# Mutating a minibinder against ribosome-binding factor A

The target is ribosome-binding factor A from Thermoprotei, or possibly one domain of it: MEKGILLNKLTRAEEALRKVVVPGYNIDVISSGIVSKLRISNDGRKLAVYLNFSSKEPACLFRRFISDTVWSTIAENIRDTLVNISLFDEVLVLDDSSESLLIQLE

The starting design is a 69-residue minibinder: NIVLKPREESPESEKLRKEIKDLYKKIEKVKKKPKSKKNKKEYKKLMNLFLDKKRKLSEMIFEIEVKNN

The predicted pose of the binder on its target:
């Protein structure tokens, strides 16, 4: 798949994620720093969303305000949003530091 | 693989990061105070400002990169 198409898919995924609000706060998951990076497969069919879930680094200070019980909701809202834009066959939500799967839908 | 990650820092983004860090420290201090109507209002004020600055920072530095497929 051409790089321009992959970039367009990533741009659309970012735009969609900027509409996902963190429960209890007036901020989206991208602006908050909760989403650390996006990774798309070479065929454009799979998207991995990496979250600053277990990070204790000062660079993601907002993460410290998020309780553990809210993180599952955040991960589910991210996955649901990305499934709804119908660009990917699979969306994975992972912890960035451990690469442990937080949630998967096919 | 194409990875979306933050762009490099500028003098403006570095200043904003410092402001965000200073606000975080103020928020942590207020959290240690006795819970009162005054202290809860100060916490909410500081948190809103902190979040506003994080949104502004994100507009400056967060972008999609196509480097290092």
């Amino acid at each position: 798949m051409e790089k321009g198409i992959l970039l367009n898919k990533l741009t659309r995924a970012e735009e969609a994620l900027r509409k996902v609000v963190v429960p209890g706060y007036n901020i989206d998951v991208i602006s908050s720093g909760i989403v650390s990076k996006l990774r798309i497969s070479n065929d454009g069919r799979k998207l991995a969303v990496y979250l600053n879930f277990s990070s204790k680094e000062p660079a993601c200070l907002f993460r410290r305000f998020i309780s553990d019980t809210v993180w599952s909701t955040i991960a589910e809202n991210i996955r649901d949003t990305l499934v709804n834009i119908s660009l990917f066959d699979e969306v994975l939500v992972l912890d960035d530091s451990s690469e442990s799967l937080l949630i998967q839908l096919e | 693989n194409i990875v979306l990650k933050p762009r490099e820092e500028s003098p403006e983004s570095e200043k904003l990061r410092k402001e965000i860090k200073d606000l975080y420290k103020k928020i942590e201090k207020v959290k240690k105070k006795p819970k009162s109507k005054k202290n809860k209002k100060e916490y909410k004020k500081l948190m809103n400002l902190f979040l506003d600055k994080k949104r502004k920072l994100s507009e400056m530095i967060f972008e999609i990169e196509v480097k290092n497929n």

The site has two parts. The binder's two helices meet a largely hydrophobic patch that includes target Tyr25, Ile27, Leu61, Phe62 and Phe65. Its strands lie near the target strand running from Ser36 to Ser41 and the helix bearing Leu6, Leu10 and Glu14.

All structures here are predicted, and every binding outcome is computed from them rather than measured. Each mutant is made from the running best, initially the starting design.

## 1. L51R

Binder Leu51, in the second helix, packs against target Tyr25, Ile27 and Phe62. Against the running best, the L51R mutant is predicted to bind far more weakly. No reliable pose emerges, probably because a charged side chain is costly to bury among these nonpolar surfaces.

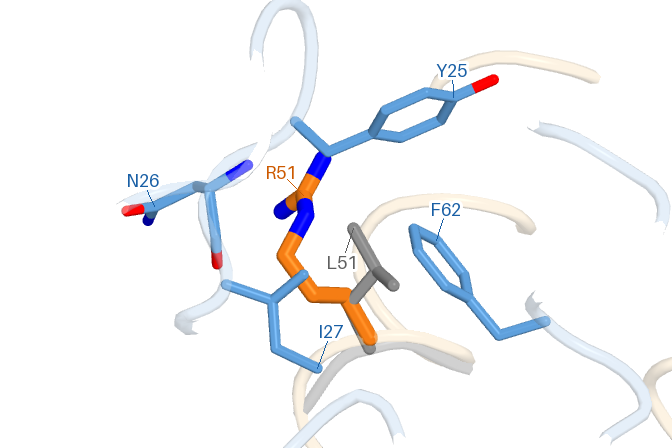
L51R near target Tyr25, Asn26, Ile27 and Phe62, with the old side chain gray, the new one orange and target residues blue. Each close-up shows one of several predicted models, with close polar atoms joined by dashes; only those that persist from model to model count as bonds in the text.

## 2. S58W

Binder Ser58, further along that helix, hydrogen-bonds to target Arg18 and rests on Ser31. The modelled S58W complex is much less tight than the running best. Its arrangement is uncertain, but tryptophan may be too large for the space serine occupies.

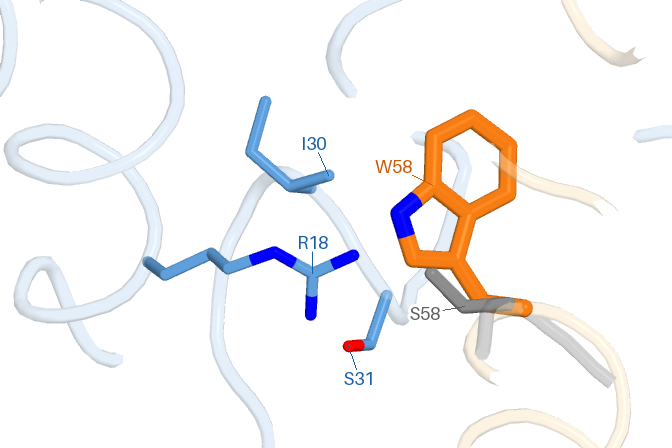
S58W beside target Arg18, Ile30 and Ser31.

## 3. V3A

Binder Val3, in the first strand, packs against target Lys37. The prediction for V3A is essentially unaltered binding. Alanine only grazes target Leu10, Leu38 and Arg39, and binder Tyr24 loses its hydrogen bond to target Arg64. Neither former contact seems essential, and Val3 stays.

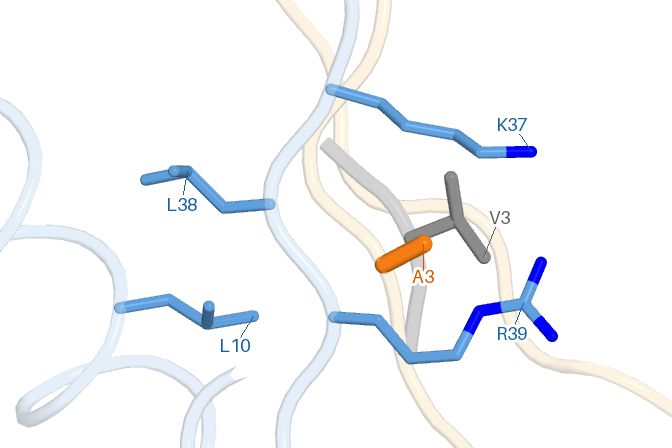
V3A with target Leu10, Lys37, Leu38 and Arg39.

## 4. M47I+F50M

In the binder's second helix, Met47 touches target Tyr25 and Phe65, while Phe50 touches target Phe62 and Phe65. The mutant's predicted grip loosens, and the model cannot place it confidently. Both replacements are hydrophobic, so shape may matter on this aromatic patch, though their effects cannot be separated.

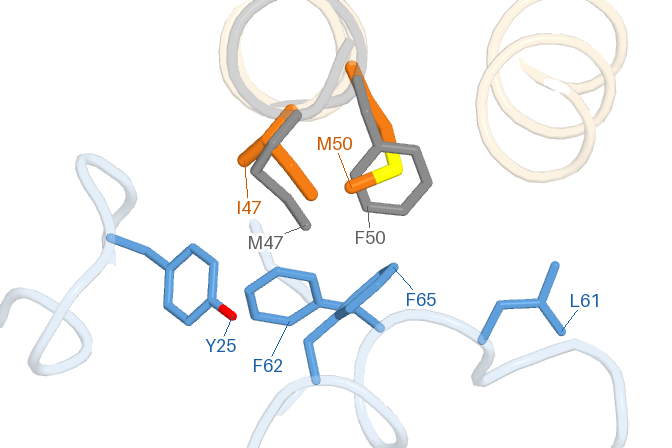
M47I+F50M with target Tyr25, Leu61, Phe62 and Phe65.

## 5. S58Y

Tyrosine now replaces binder Ser58, the neighbor of target Arg18 and Ser31. Compared with the running best, this mutant is expected to bind more weakly. Again there is no dependable pose. The loss is smaller than with tryptophan, but both results suggest too little room for an aromatic ring.

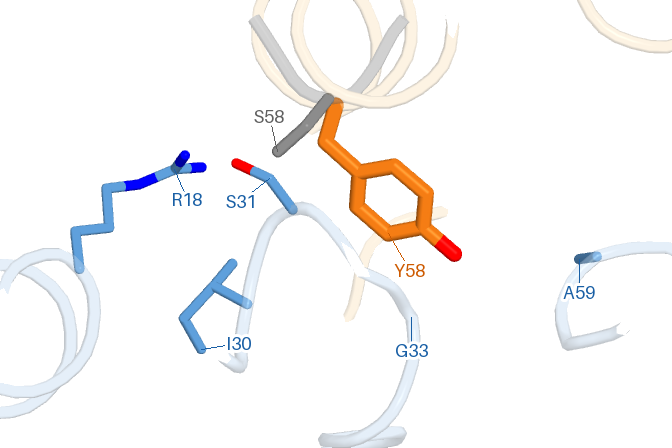
S58Y among target Arg18, Ile30, Ser31, Gly33 and Ala59.

## 6. E63Q+K67Y

Binder Glu63 and Lys67, in the second strand, make no lasting contact with the target. The E63Q+K67Y complex is predicted to be far tighter and becomes the running best.

The binder shifts, and its second strand pairs with the target strand. Gln63 forms backbone-to-backbone hydrogen bonds with target Ser36 and Leu38 and packs on Lys37. Tyr67 pairs likewise with target Ile40 and Asn42 and lies against Arg39. The binder's first three residues give up packing contacts, while its Phe62 gains target Val35 and Ser36.

Backbone bonds need no particular side chain, so the mutations presumably help by favoring this alignment. Tyrosine suits strands and removes a positive charge that target Arg39 could repel, but neither mutation is tested alone.

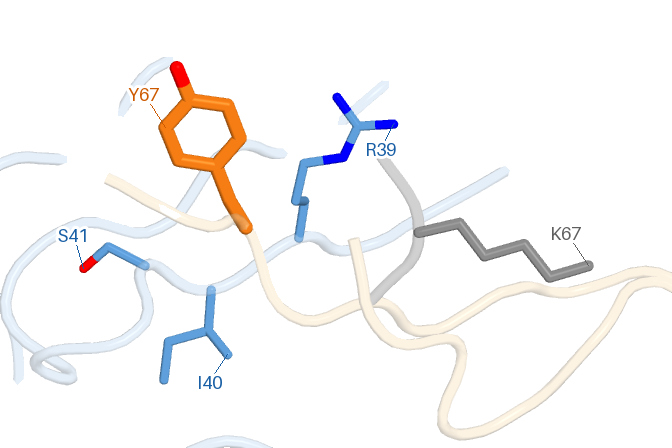
K67Y beside target Arg39, Ile40 and Ser41, with the old binder laid onto the new pose.

## 7. Y24F

Binder Tyr24, in the first helix, packs against target Leu61, Arg64 and Phe65. Computed binding for Y24F is about the same. Phenylalanine keeps all these contacts, suggesting that the hydroxyl is dispensable. Binder Asn68 gains a hydrogen bond to target Asn42, but the running best is unchanged.

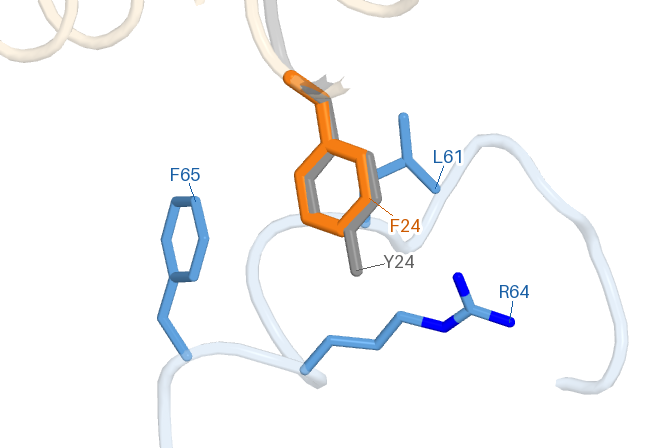
Y24F against target Leu61, Arg64 and Phe65.

## 8. R55T+Q63R

Binder Arg55, in the second helix, hydrogen-bonds to the backbone of target Asn26 and packs on Ile27 and Ser31. Binder Gln63 pairs with target Ser36 and Leu38. The mutant's modelled grip loosens sharply.

Thr55 retains only target Ser31. Arg63 loses the backbone pairing and brings a positive charge close to target Lys37. Shorter reach at one position and repulsion at the other could both contribute.

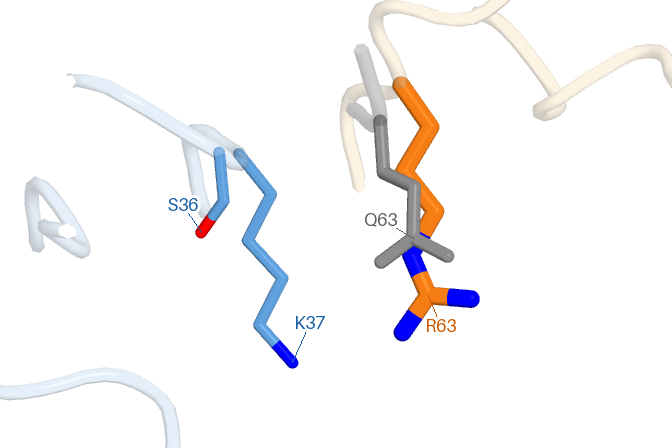
Q63R near target Ser36 and Lys37.

## 9. Y43R+E65L

Binder Tyr43, in the second helix, just brushes target Tyr25. Binder Glu65 pairs with the backbone of target Leu38 and Ile40, packs on Lys37 and forms a salt bridge with Arg39. Relative to the running best, this mutant is predicted to bind much more weakly.

The pose shifts, leaving Arg43 without a steady partner and Leu65 skimming target Thr11 and Glu14. Losing the salt bridge may unsettle the strand pairing, although Y43R could also contribute.

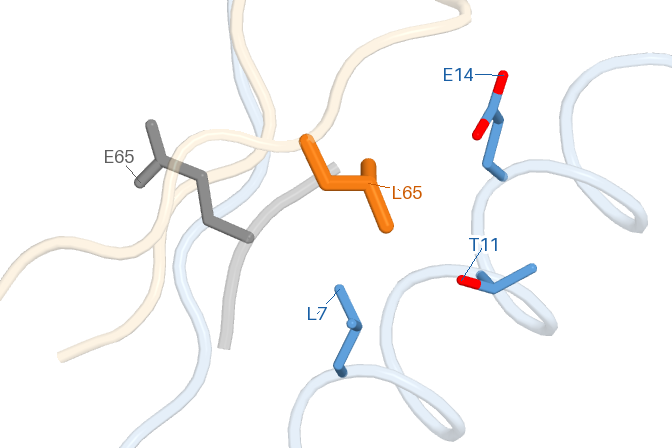
E65L with target Leu7, Thr11 and Glu14, the old binder laid onto the new pose.

## 10. V66F

Binder Val66, in the second strand, packs against target Leu6, Ile40 and Asn42. The computed V66F complex is far less tight than the running best. The binder moves, Phe66 meets target Lys3 instead, and binder Gln63 loses its backbone bond to target Ser36. The ring is probably too bulky for the paired arrangement.

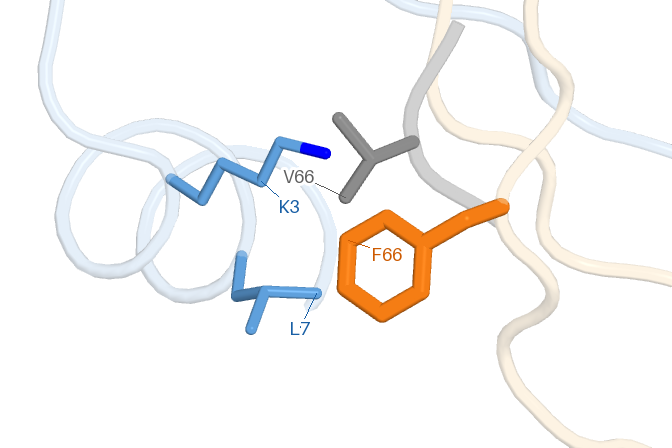
V66F with target Lys3 and Leu7, the old binder laid onto the new pose.

## 11. N1D

Asn1, at the binder's amino terminus, makes only glancing contact with target Arg39. The model gives improved binding for N1D, which becomes the running best. Asp1 forms a salt bridge with that arginine, and binder Asn68 gains a hydrogen bond to target Asn42. Aspartate is close to asparagine in size, so its negative charge is the likely benefit.

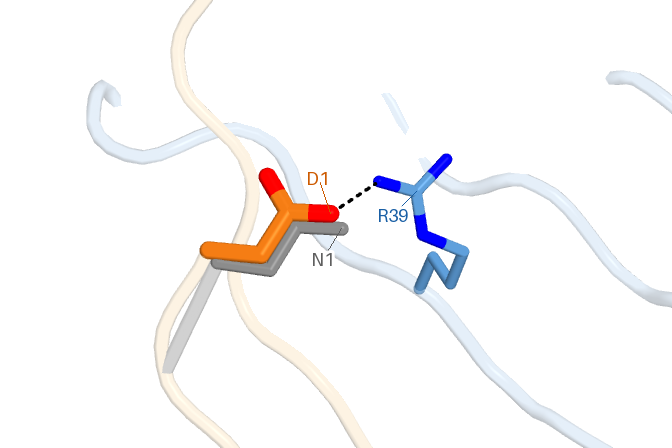
N1D beside target Arg39.

## 12. F62L+I64Y

Binder Phe62, in the loop before the second strand, packs against target Ile30 and the stretch from Val35 to Leu38. Binder Ile64 touches target Leu10. The predicted grip of F62L+I64Y slackens.

Leu62 keeps the old partners and adds target Glu14. Tyr64 touches target Leu7, Leu10 and Leu38 and hydrogen-bonds to Glu14. These local gains do not explain the result. Losses elsewhere may outweigh them, including the salt bridge from binder Glu59 to target Arg18 and the packing of binder Val66 on target Ile40.

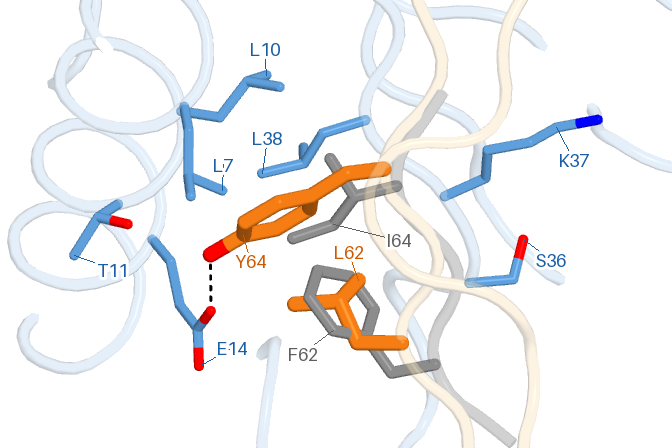
F62L+I64Y with target Leu7, Leu10, Thr11, Glu14, Ser36, Lys37 and Leu38.

## 13. Q63W

Binder Gln63 lies against target Lys37, its backbone bonded to Ser36 and Leu38. Next to the running best, the Q63W mutant is expected to bind far more weakly. In a shifted pose, Trp63 packs on target Glu14 and Ile30, and its backbone pairing is gone. The large ring seems to favor another placement at the expense of strand alignment.

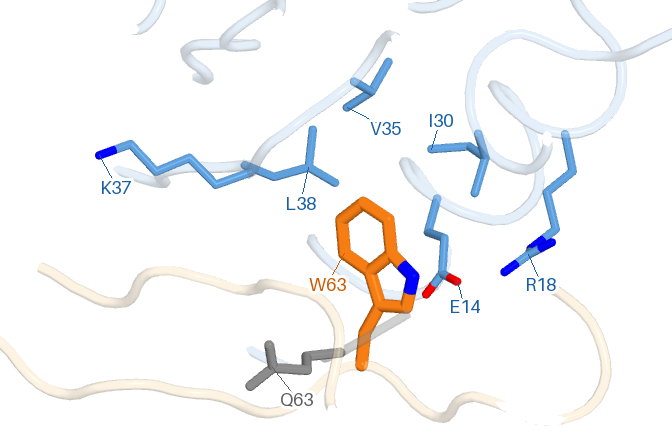
Q63W with target Glu14, Arg18, Ile30, Val35, Lys37 and Leu38, the old binder laid onto the new pose.

## 14. K54L

Binder Lys54, in the second helix, hydrogen-bonds to the backbone of target Ser32 and Ala59 and packs on Ser32. The K54L complex is predicted to be tighter and takes over as the running best.

Leu54 packs against target Ile27, Ser32, Pro58 and Phe62. Binder Arg17 and Ile20 also reach target Pro58, and binder Phe50 reaches target Leu61. In these mostly nonpolar surroundings, hydrophobic packing appears to be worth more than lysine's hydrogen bonds.

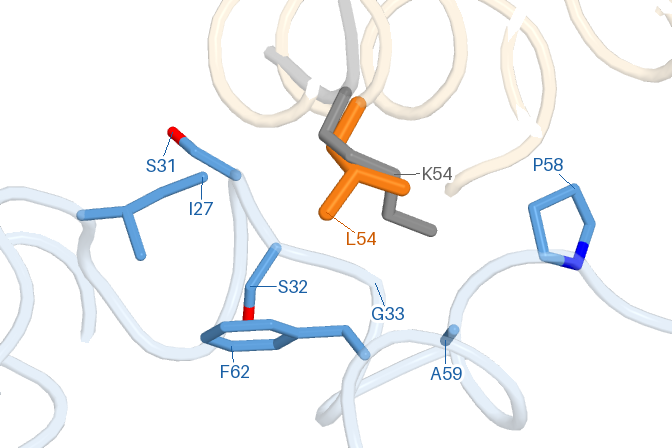
K54L among target Ile27, Ser32, Pro58, Ala59 and Phe62.

## 15. F50L+E65R

Binder Phe50 packs against target Leu61, Phe62 and Phe65, while binder Glu65 pairs with the target strand and forms a salt bridge with Arg39. The prediction for F50L+E65R is severely impaired binding.

The pose changes, with Leu50 keeping only target Phe65 and Arg65 making no stable contact. Reduced packing and a reversed charge near target Lys37 and Arg39 are both plausible causes.

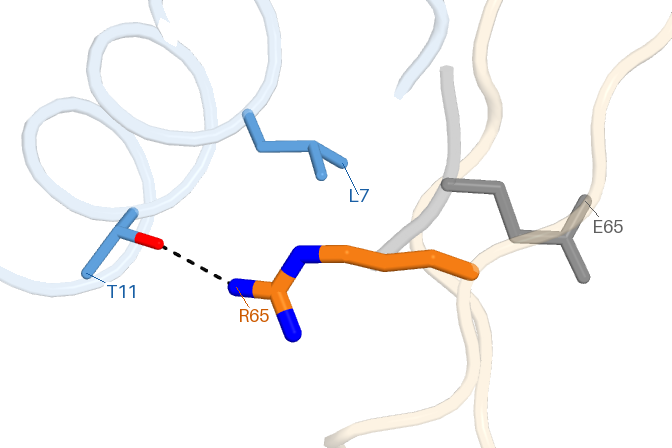
E65R with target Leu7 and Thr11, the old binder laid onto the new pose.

## 16. Y24F

Y24F is tried again, now alongside Asp1 and Leu54, with binder Tyr24 still packed on target Leu61, Arg64 and Phe65. The modelled grip neither tightens nor loosens appreciably. Phenylalanine again preserves the contacts, suggesting that either ring serves. Tyr24 is retained.

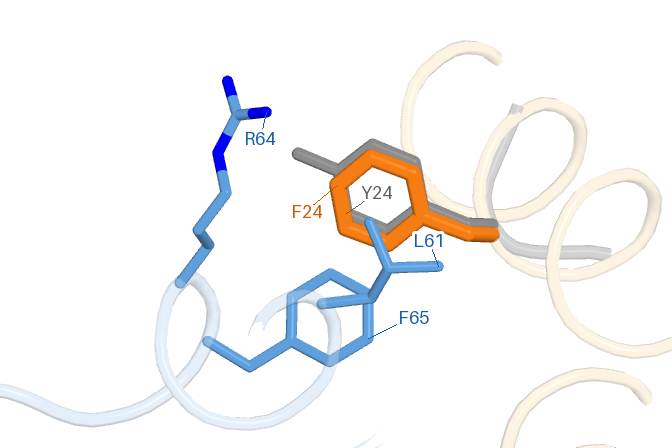
Y24F with target Leu61, Arg64 and Phe65.

## What the target wants from a binder

The best design overall carries N1D+K54L+E63Q+K67Y. Its interface is modelled with confidence, and it is predicted to bind far more tightly than the starting design.

Its sequence is: DIVLKPREESPESEKLRKEIKDLYKKIEKVKKKPKSKKNKKEYKKLMNLFLDKLRKLSEMIFQIEVYNN

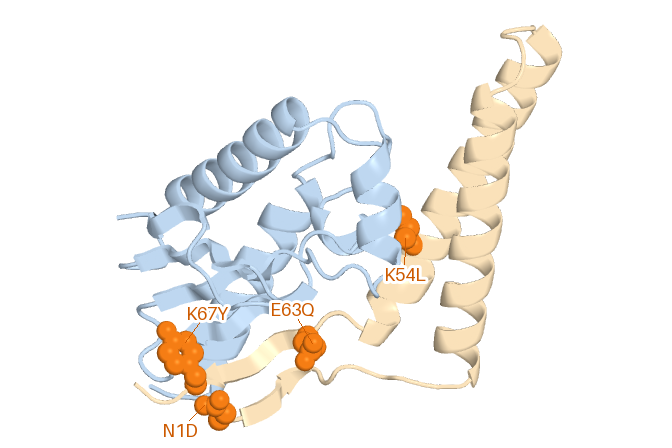
The final complex, with the target pale blue, the binder pale orange and side chains that differ from the start as orange spheres.

The predictions favor a binder strand paired with the target backbone from Ser36 to Asn42. Gln63 and Tyr67 together support this arrangement, with compact Val66 against target Leu6 and Ile40. Target Arg39 appears to prefer acidic partners, supplied by binder Asp1 and Glu65.

On the helical side, they favor nonpolar cover for target Tyr25, Ile27, Pro58, Leu61, Phe62 and Phe65. Binder Met47, Phe50, Leu51 and Leu54 provide it, along with either tyrosine or phenylalanine at position 24. Binder Ser58 stays small beside target Ser31, and Arg55 reaches the backbone of target Asn26.

The changes to avoid in the binder are a positive charge at position 51 and large aromatics at 58, 63 or 66. Arginine at 63 or 65, near target Lys37 and Arg39, is also suspect, though tested only in double mutants. Extra local contacts are not enough: the predictions favor side chains that fit while preserving both the strand pairing and the helix packing.